# Side-chain changes in a minibinder against a Paraburkholderia PAAR domain-containing protein

The starting design is an 85-residue helical minibinder that lays its second and fifth helices across strands and loops of its target, a PAAR domain-containing protein from Paraburkholderia. All structures and binding effects described here are computed, not measured.

Target sequence: MSIRYDICNGDTTTAGGLVIATSTRDTLQHRAVAYEGDLVRCAKCNSTGKIVCNGAGARDRGPDGRMSALSGDWCVCNCSEPPRLIALQDRSGTHA

Starting binder sequence: QSVKEMDEEMERLFERELRRGGDENLADFLERLAVVMGNKKMEKLARKFRNASKGEKMKVLREIMAHMKGHMNLARALLAYLENQ

Computed backbone of the complex, before any changes:
């Protein structure tokens, strides 16, 4: 059993991408919390992708109903295999 | 991977998923993917899949595959989902 960590603005992907989350309300250690549908700039394939949640488990939801992103979620961009999100923090997460 | 090889692998994985009773989870994923990526036709096809009878589900999945030929990022995301099951 492993911990999946909350994803925030500035986090990365397995393809070296950059998570872009802009919420001013939902922050963790002064960084915006990311949600499904948030953008990820993927320089590897030179495209802007979007977060799609991976896994069936219960998720926290933001005020607009979008599921919160966790480490291991997909970045759906133009890469031949969707990169996975990588959290830069290890203080907040969910056992999966 | 070529489009043909992806289509063949995806069809095999669809059949496996239907045999395992994963229909509702697959319908949920298809709808979320479509909404996230802003693909209205895919939203419609995902709902058609959810509502299709057991005998019609594979037919609808083939319609989804045909649509995805113009949307390779969706196809790759769906393949990643199926392989993760």
């Amino acid at each position: 059993m492993s911990i999946r960590y909350d994803i925030c603005n500035g986090d990365t992907t397995t393809a070296g991408g950059l998570v872009i989350a802009t919420s001013t309300r939902d922050t963790l250690q002064h960084r915006a919390v990311a949600y499904e549908g948030d953008l990820v700039r993927c320089a590897k394939c030179n495209s802007t992708g979007k977060i799609v949640c991976n896994g069936a488990g219960a998720r926290d939801r933001g005020p607009d109903g979008r599921m919160s992103a966790l480490s291991g979620d997909w970045c759906v961009c133009n890469c031949s295999e969707p990169p996975r999100l990588i959290a830069l923090q290890d203080r907040s997460g969910t056992h999966a | 991977q070529s489009v043909k090889e992806m289509d063949e692998e995806m069809e095999r994985l669809f059949e496996r998923e239907l045999r395992r009773g994963g229909d509702e989870n697959l319908a949920d994923f298809l709808e979320r993917l479509a909404v996230v990526m802003g693909n209205k036709k895919m939203e419609k096809l995902a709902r058609k899949f959810r509502n299709a009878s057991k005998g019609e589900k594979m037919k609808v999945l083939r319609e989804i595959m045909a649509h995805m030929k113009g949307h390779m990022n969706l196809a790759r995301a769906l393949l990643a989902y199926l392989e993760n099951q």

On binder helix 2, R32 forms a salt bridge with target E36, hydrogen bonds to the backbone of target C53 and lies against target M67. Binder V36 nestles among target E36, G37, K50 and V52, and its backbone hydrogen bonds to that lysine. Target V76 is covered by binder L33, M37 and A77, and target W74 by binder F29, A80 and Y81. Along helix 5, binder R76 also meets target S80, and binder N84 hydrogen bonds to target N54.

Each round makes one change to the reference, the best design up to that point.

## Round 1: R32M

Replacing binder R32 with methionine is predicted to weaken binding greatly. The arginine engages target E36, C53 and M67, whereas the variant cannot be placed reliably. Methionine could offer nonpolar contact but neither the salt bridge nor the hydrogen bond, which may account for the loss. The starting design remains the reference.

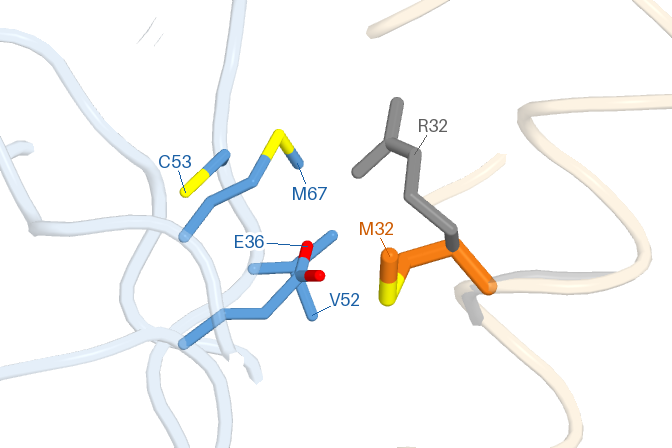
Binder R32M overlaid on the earlier pose, with the old side chain in gray, the new one in orange and target E36, V52, C53 and M67 in blue. These views use one predicted model apiece and draw its polar contacts as dashes; the discussion ignores those that don't recur across predictions.

## Round 2: R32E

With binder R32E, predicted affinity falls. Glutamate would put a negative charge near target E36 and cannot donate a hydrogen bond to the target C53 backbone. No dependable binding mode emerges, so it is unclear why this costs less than methionine. R32 stays.

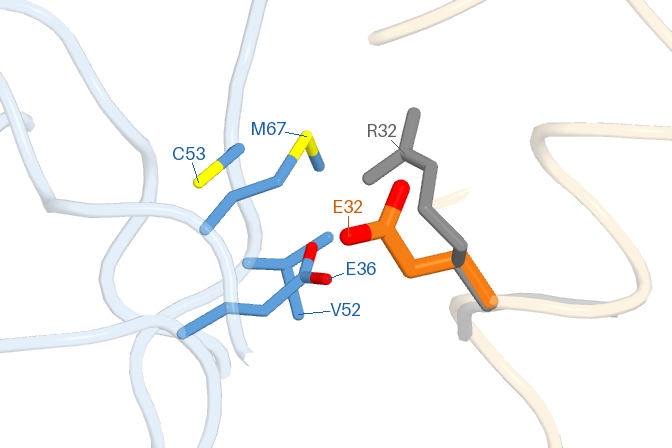
Binder R32E overlaid on the earlier pose, beside target E36, V52, C53 and M67.

## Round 3: R32N

The binder change R32N is predicted to diminish binding sharply, and is dropped. The variant's placement is uncertain. Asparagine can donate hydrogen bonds, but it is uncharged and probably too short to span target E36 and C53 as arginine does.

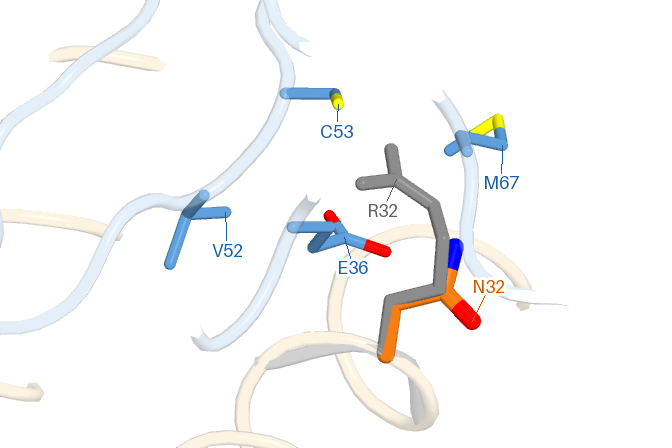
Binder R32N superimposed on the earlier pose, with target E36, V52, C53 and M67.

## Round 4: M37R

Predicted affinity falls steeply when binder M37, on helix 2, becomes arginine. Methionine rests against target K50 and V76, while the variant has no well-defined position on the target. A positive charge is plausibly unwelcome between a lysine and a nonpolar valine. M37 is retained.

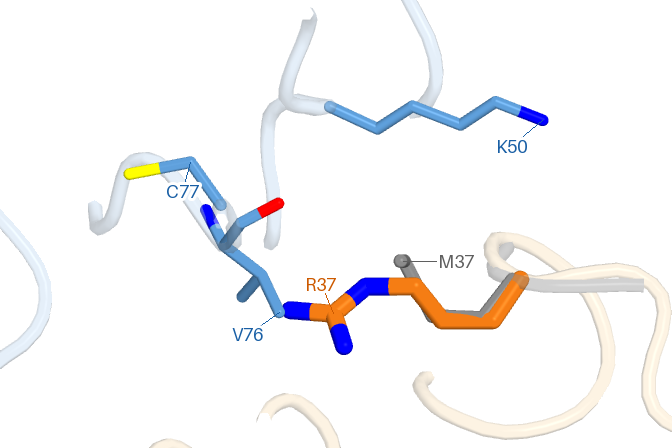
Binder M37R laid onto the earlier pose, near target K50, V76 and C77.

## Round 5: A80G

On binder helix 5, A80G is predicted to weaken binding severely. The alanine methyl group fits against target W74 and P82, and without it no convincing complex is modelled. Glycine may both leave a gap and loosen the helix. The reference is unchanged.

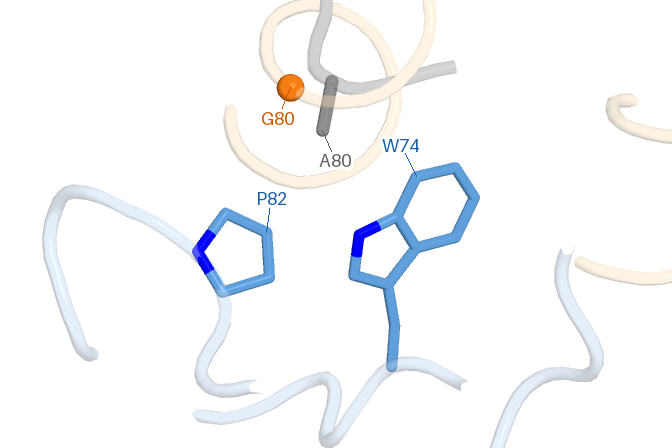
Binder A80G with target W74 and P82.

## Round 6: A80M

Changing binder A80 to methionine brings a large fall in predicted affinity. The variant again lacks a trustworthy placement. Taken with glycine, this suggests that the space beside target W74 and P82 suits a methyl group but cannot take a long side chain. Alanine is kept.

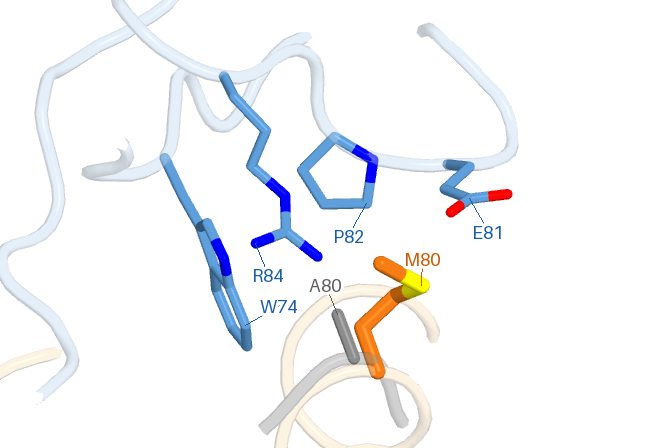
Binder A80M with target W74, E81, P82 and R84.

## Round 7: N84S

Near the end of binder helix 5, N84S is predicted to strengthen binding. Asparagine hydrogen bonds to target N54, whereas serine only grazes target N54 and W74. These contacts do not explain the gain, although a smaller polar residue may sit more easily at this edge. The variant becomes the reference.

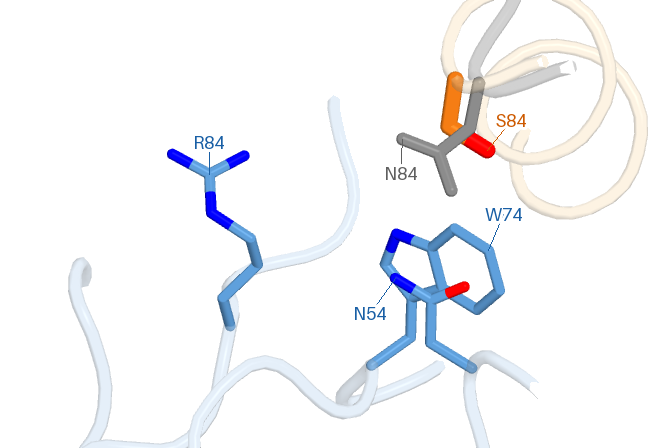
Binder N84S with target N54, W74 and R84.

## Round 8: S84A

Predicted affinity falls when binder S84 is changed to alanine. The faint contact with target W74 persists, but that with target N54 disappears. Since the residues differ only by a hydroxyl, that group seems useful beside the target's polar amide. S84 is carried forward.

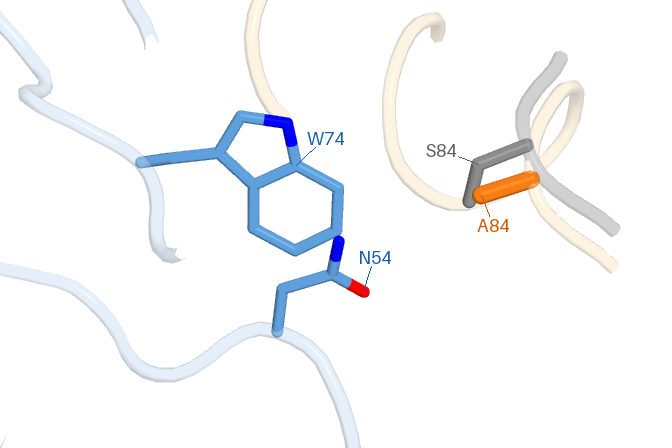
Binder S84A with target N54 and W74.

## Round 9: R32K

Lysine in place of binder R32 is predicted to diminish binding greatly. It preserves the salt bridge to target E36 and the hydrogen bond to the target C53 backbone, but loses contact with target M67. Binder V36 also parts from target G37. Positive charge alone thus appears insufficient, and arginine's broad, flat guanidinium group may supply a fit that lysine lacks. The reference keeps R32.

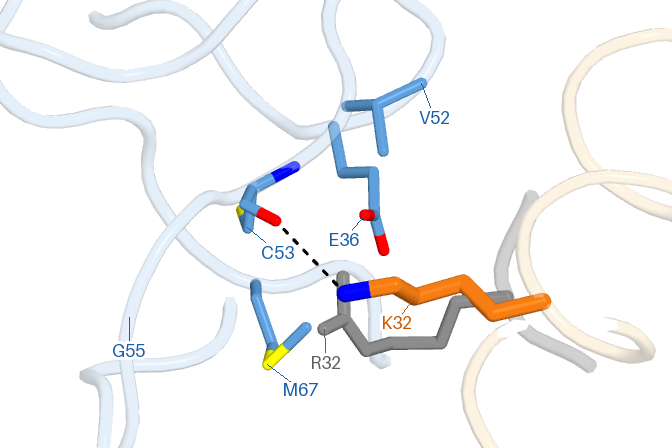
Binder R32K with target E36, V52, C53, G55 and M67.

## Round 10: F14A

The change F14A, on binder helix 1, is predicted to boost binding. Neither residue makes a persistent contact with the target, so the interface offers no explanation. Removing the ring might alter how the binder's own helices settle together. A14 joins S84 in the reference.

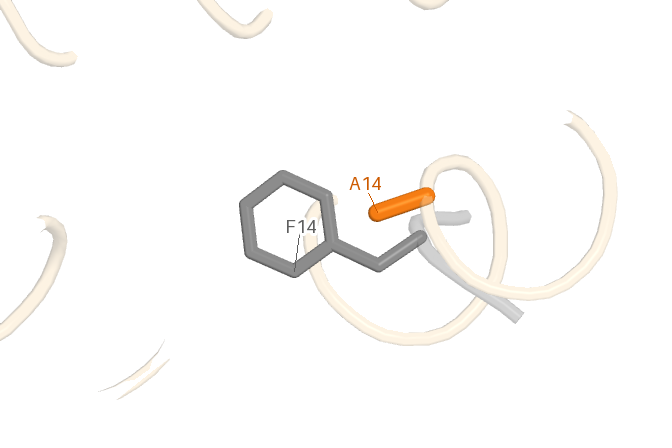
Binder F14A, with no target residue near enough to be drawn.

## Round 11: Y81P

With proline replacing binder Y81, predicted affinity falls drastically. Tyrosine leans on target W74, whereas the variant cannot be positioned with confidence. Proline removes the aromatic ring and lacks the backbone amide hydrogen used in helical bonding, so it may also distort helix 5. The change is discarded.

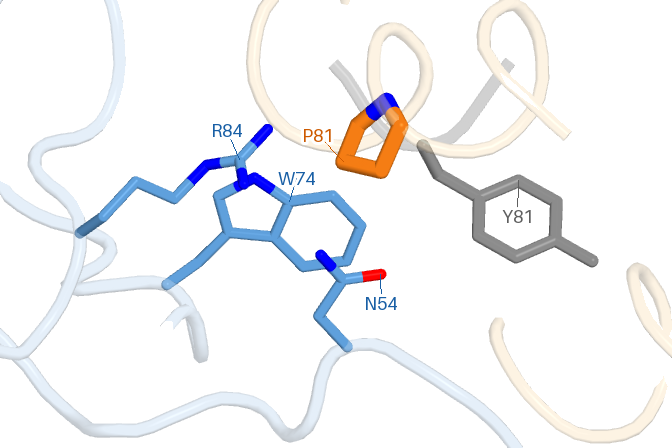
Binder Y81P overlaid on the earlier pose, with target N54, W74 and R84.

## Round 12: Y81V

Binder Y81V is predicted to weaken binding substantially. Valine still reaches target W74, but binder F29 no longer does. The larger tyrosine may therefore organize an aromatic cluster around the tryptophan, and valine's lower helix propensity could add to the cost. Y81 remains.

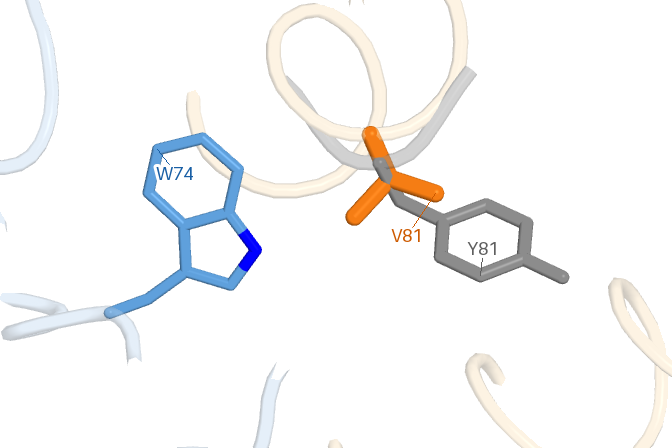
Binder Y81V with target W74.

## Round 13: S84T

Exchanging binder S84 for threonine leaves predicted affinity essentially unchanged. Threonine keeps the light contacts with target N54 and W74 and also brushes target R84. The result is consistent with a preference for a small hydroxyl-bearing residue here. The reference retains serine.

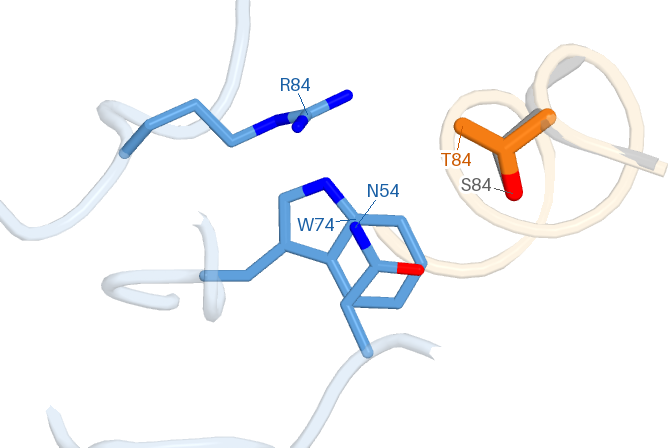
Binder S84T with target N54, W74 and R84.

## Round 14: E83R

Predicted affinity rises with E83R on binder helix 5. Neither side chain touches the target consistently, so direct contacts do not account for the result. Longer-range electrostatics, perhaps involving target E81, is one possibility. R83 enters the reference alongside A14 and S84.

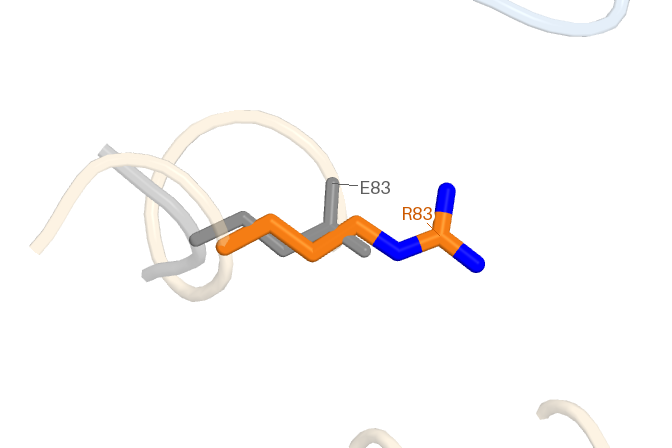
Binder E83R, with no target residue within drawing range.

## Round 15: A80S

Serine in place of binder A80 is predicted to diminish binding. It contacts target W74 and P82 just as alanine does, so the penalty may come from partly burying a hydroxyl against these largely nonpolar rings. Alanine, which also outranks glycine and methionine, stays.

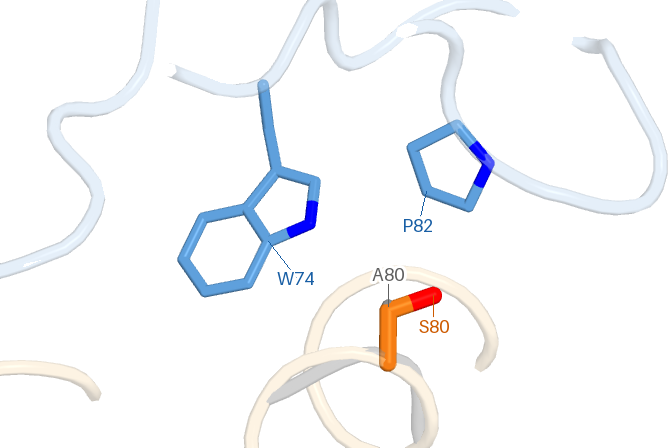
Binder A80S with target W74 and P82.

## Round 16: N73L

The change N73L, on binder helix 5, causes a steep fall in predicted affinity. Asparagine skims target V76, C77 and N78, while leucine presses more closely on target C77 and N78. Elsewhere, binder R83 gains a salt bridge with target E81, but binder M37 loses contact with target K50. Leucine may shift the binder in a way that the added contacts cannot offset. N73 is retained.

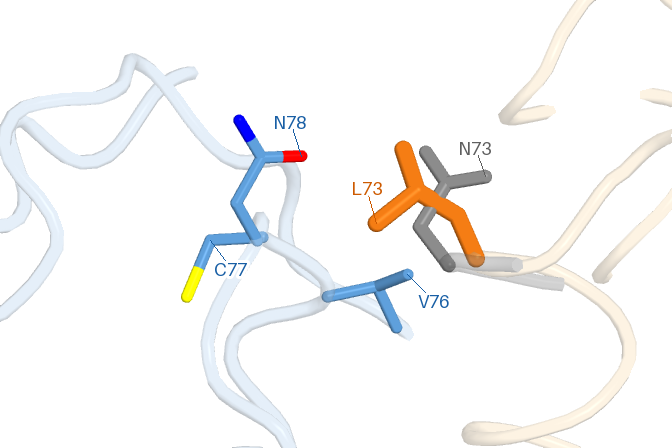
Binder N73L with target V76, C77 and N78.

## Final design: F14A, E83R and N84S

The best design is the reference from round 14, which is predicted to bind far more strongly than the start and has a confidently modelled interface.

Final binder sequence: QSVKEMDEEMERLAERELRRGGDENLADFLERLAVVMGNKKMEKLARKFRNASKGEKMKVLREIMAHMKGHMNLARALLAYLRSQ

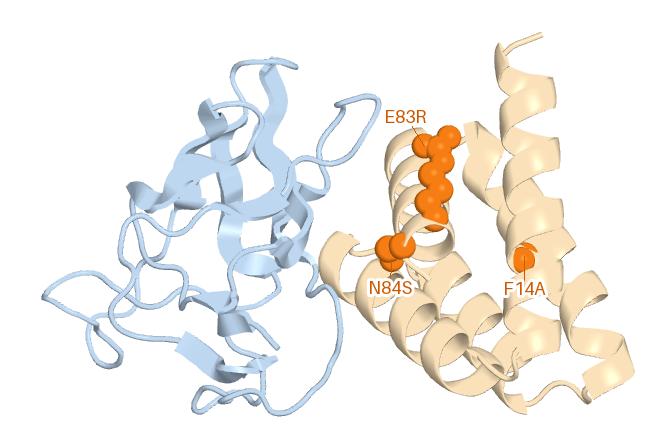
The whole final complex, with the target in pale blue, the binder in pale orange and the side chains changed by F14A, E83R and N84S as orange spheres.

## What this target wants from a binder

The predictions favor a binder that covers target W74 and V76 with nonpolar side chains and anchors an arginine nearby. On binder helix 2, R32 engages target E36, C53 and M67 together and outranks every replacement tried, including lysine. Binder M37 is strongly preferred to arginine beside target K50 and V76. Binder F29, L33, V36, R76 and A77 also form part of the modelled interface, although no round tests them.

On binder helix 5, the favored residues are a small, nonpolar alanine at 80, an aromatic tyrosine at 81, a polar asparagine over leucine at 73, and serine or threonine at 84. Outside the steady contacts, binder A14 and R83 each raise predicted affinity for reasons that remain uncertain.

The predictions argue against replacing binder R32, placing a positive charge at 37, making 80 smaller, bulkier or polar, and putting proline or valine at 81. They also caution against judging a change by its own contacts alone, since a closer fit at one position can coincide with a loss elsewhere.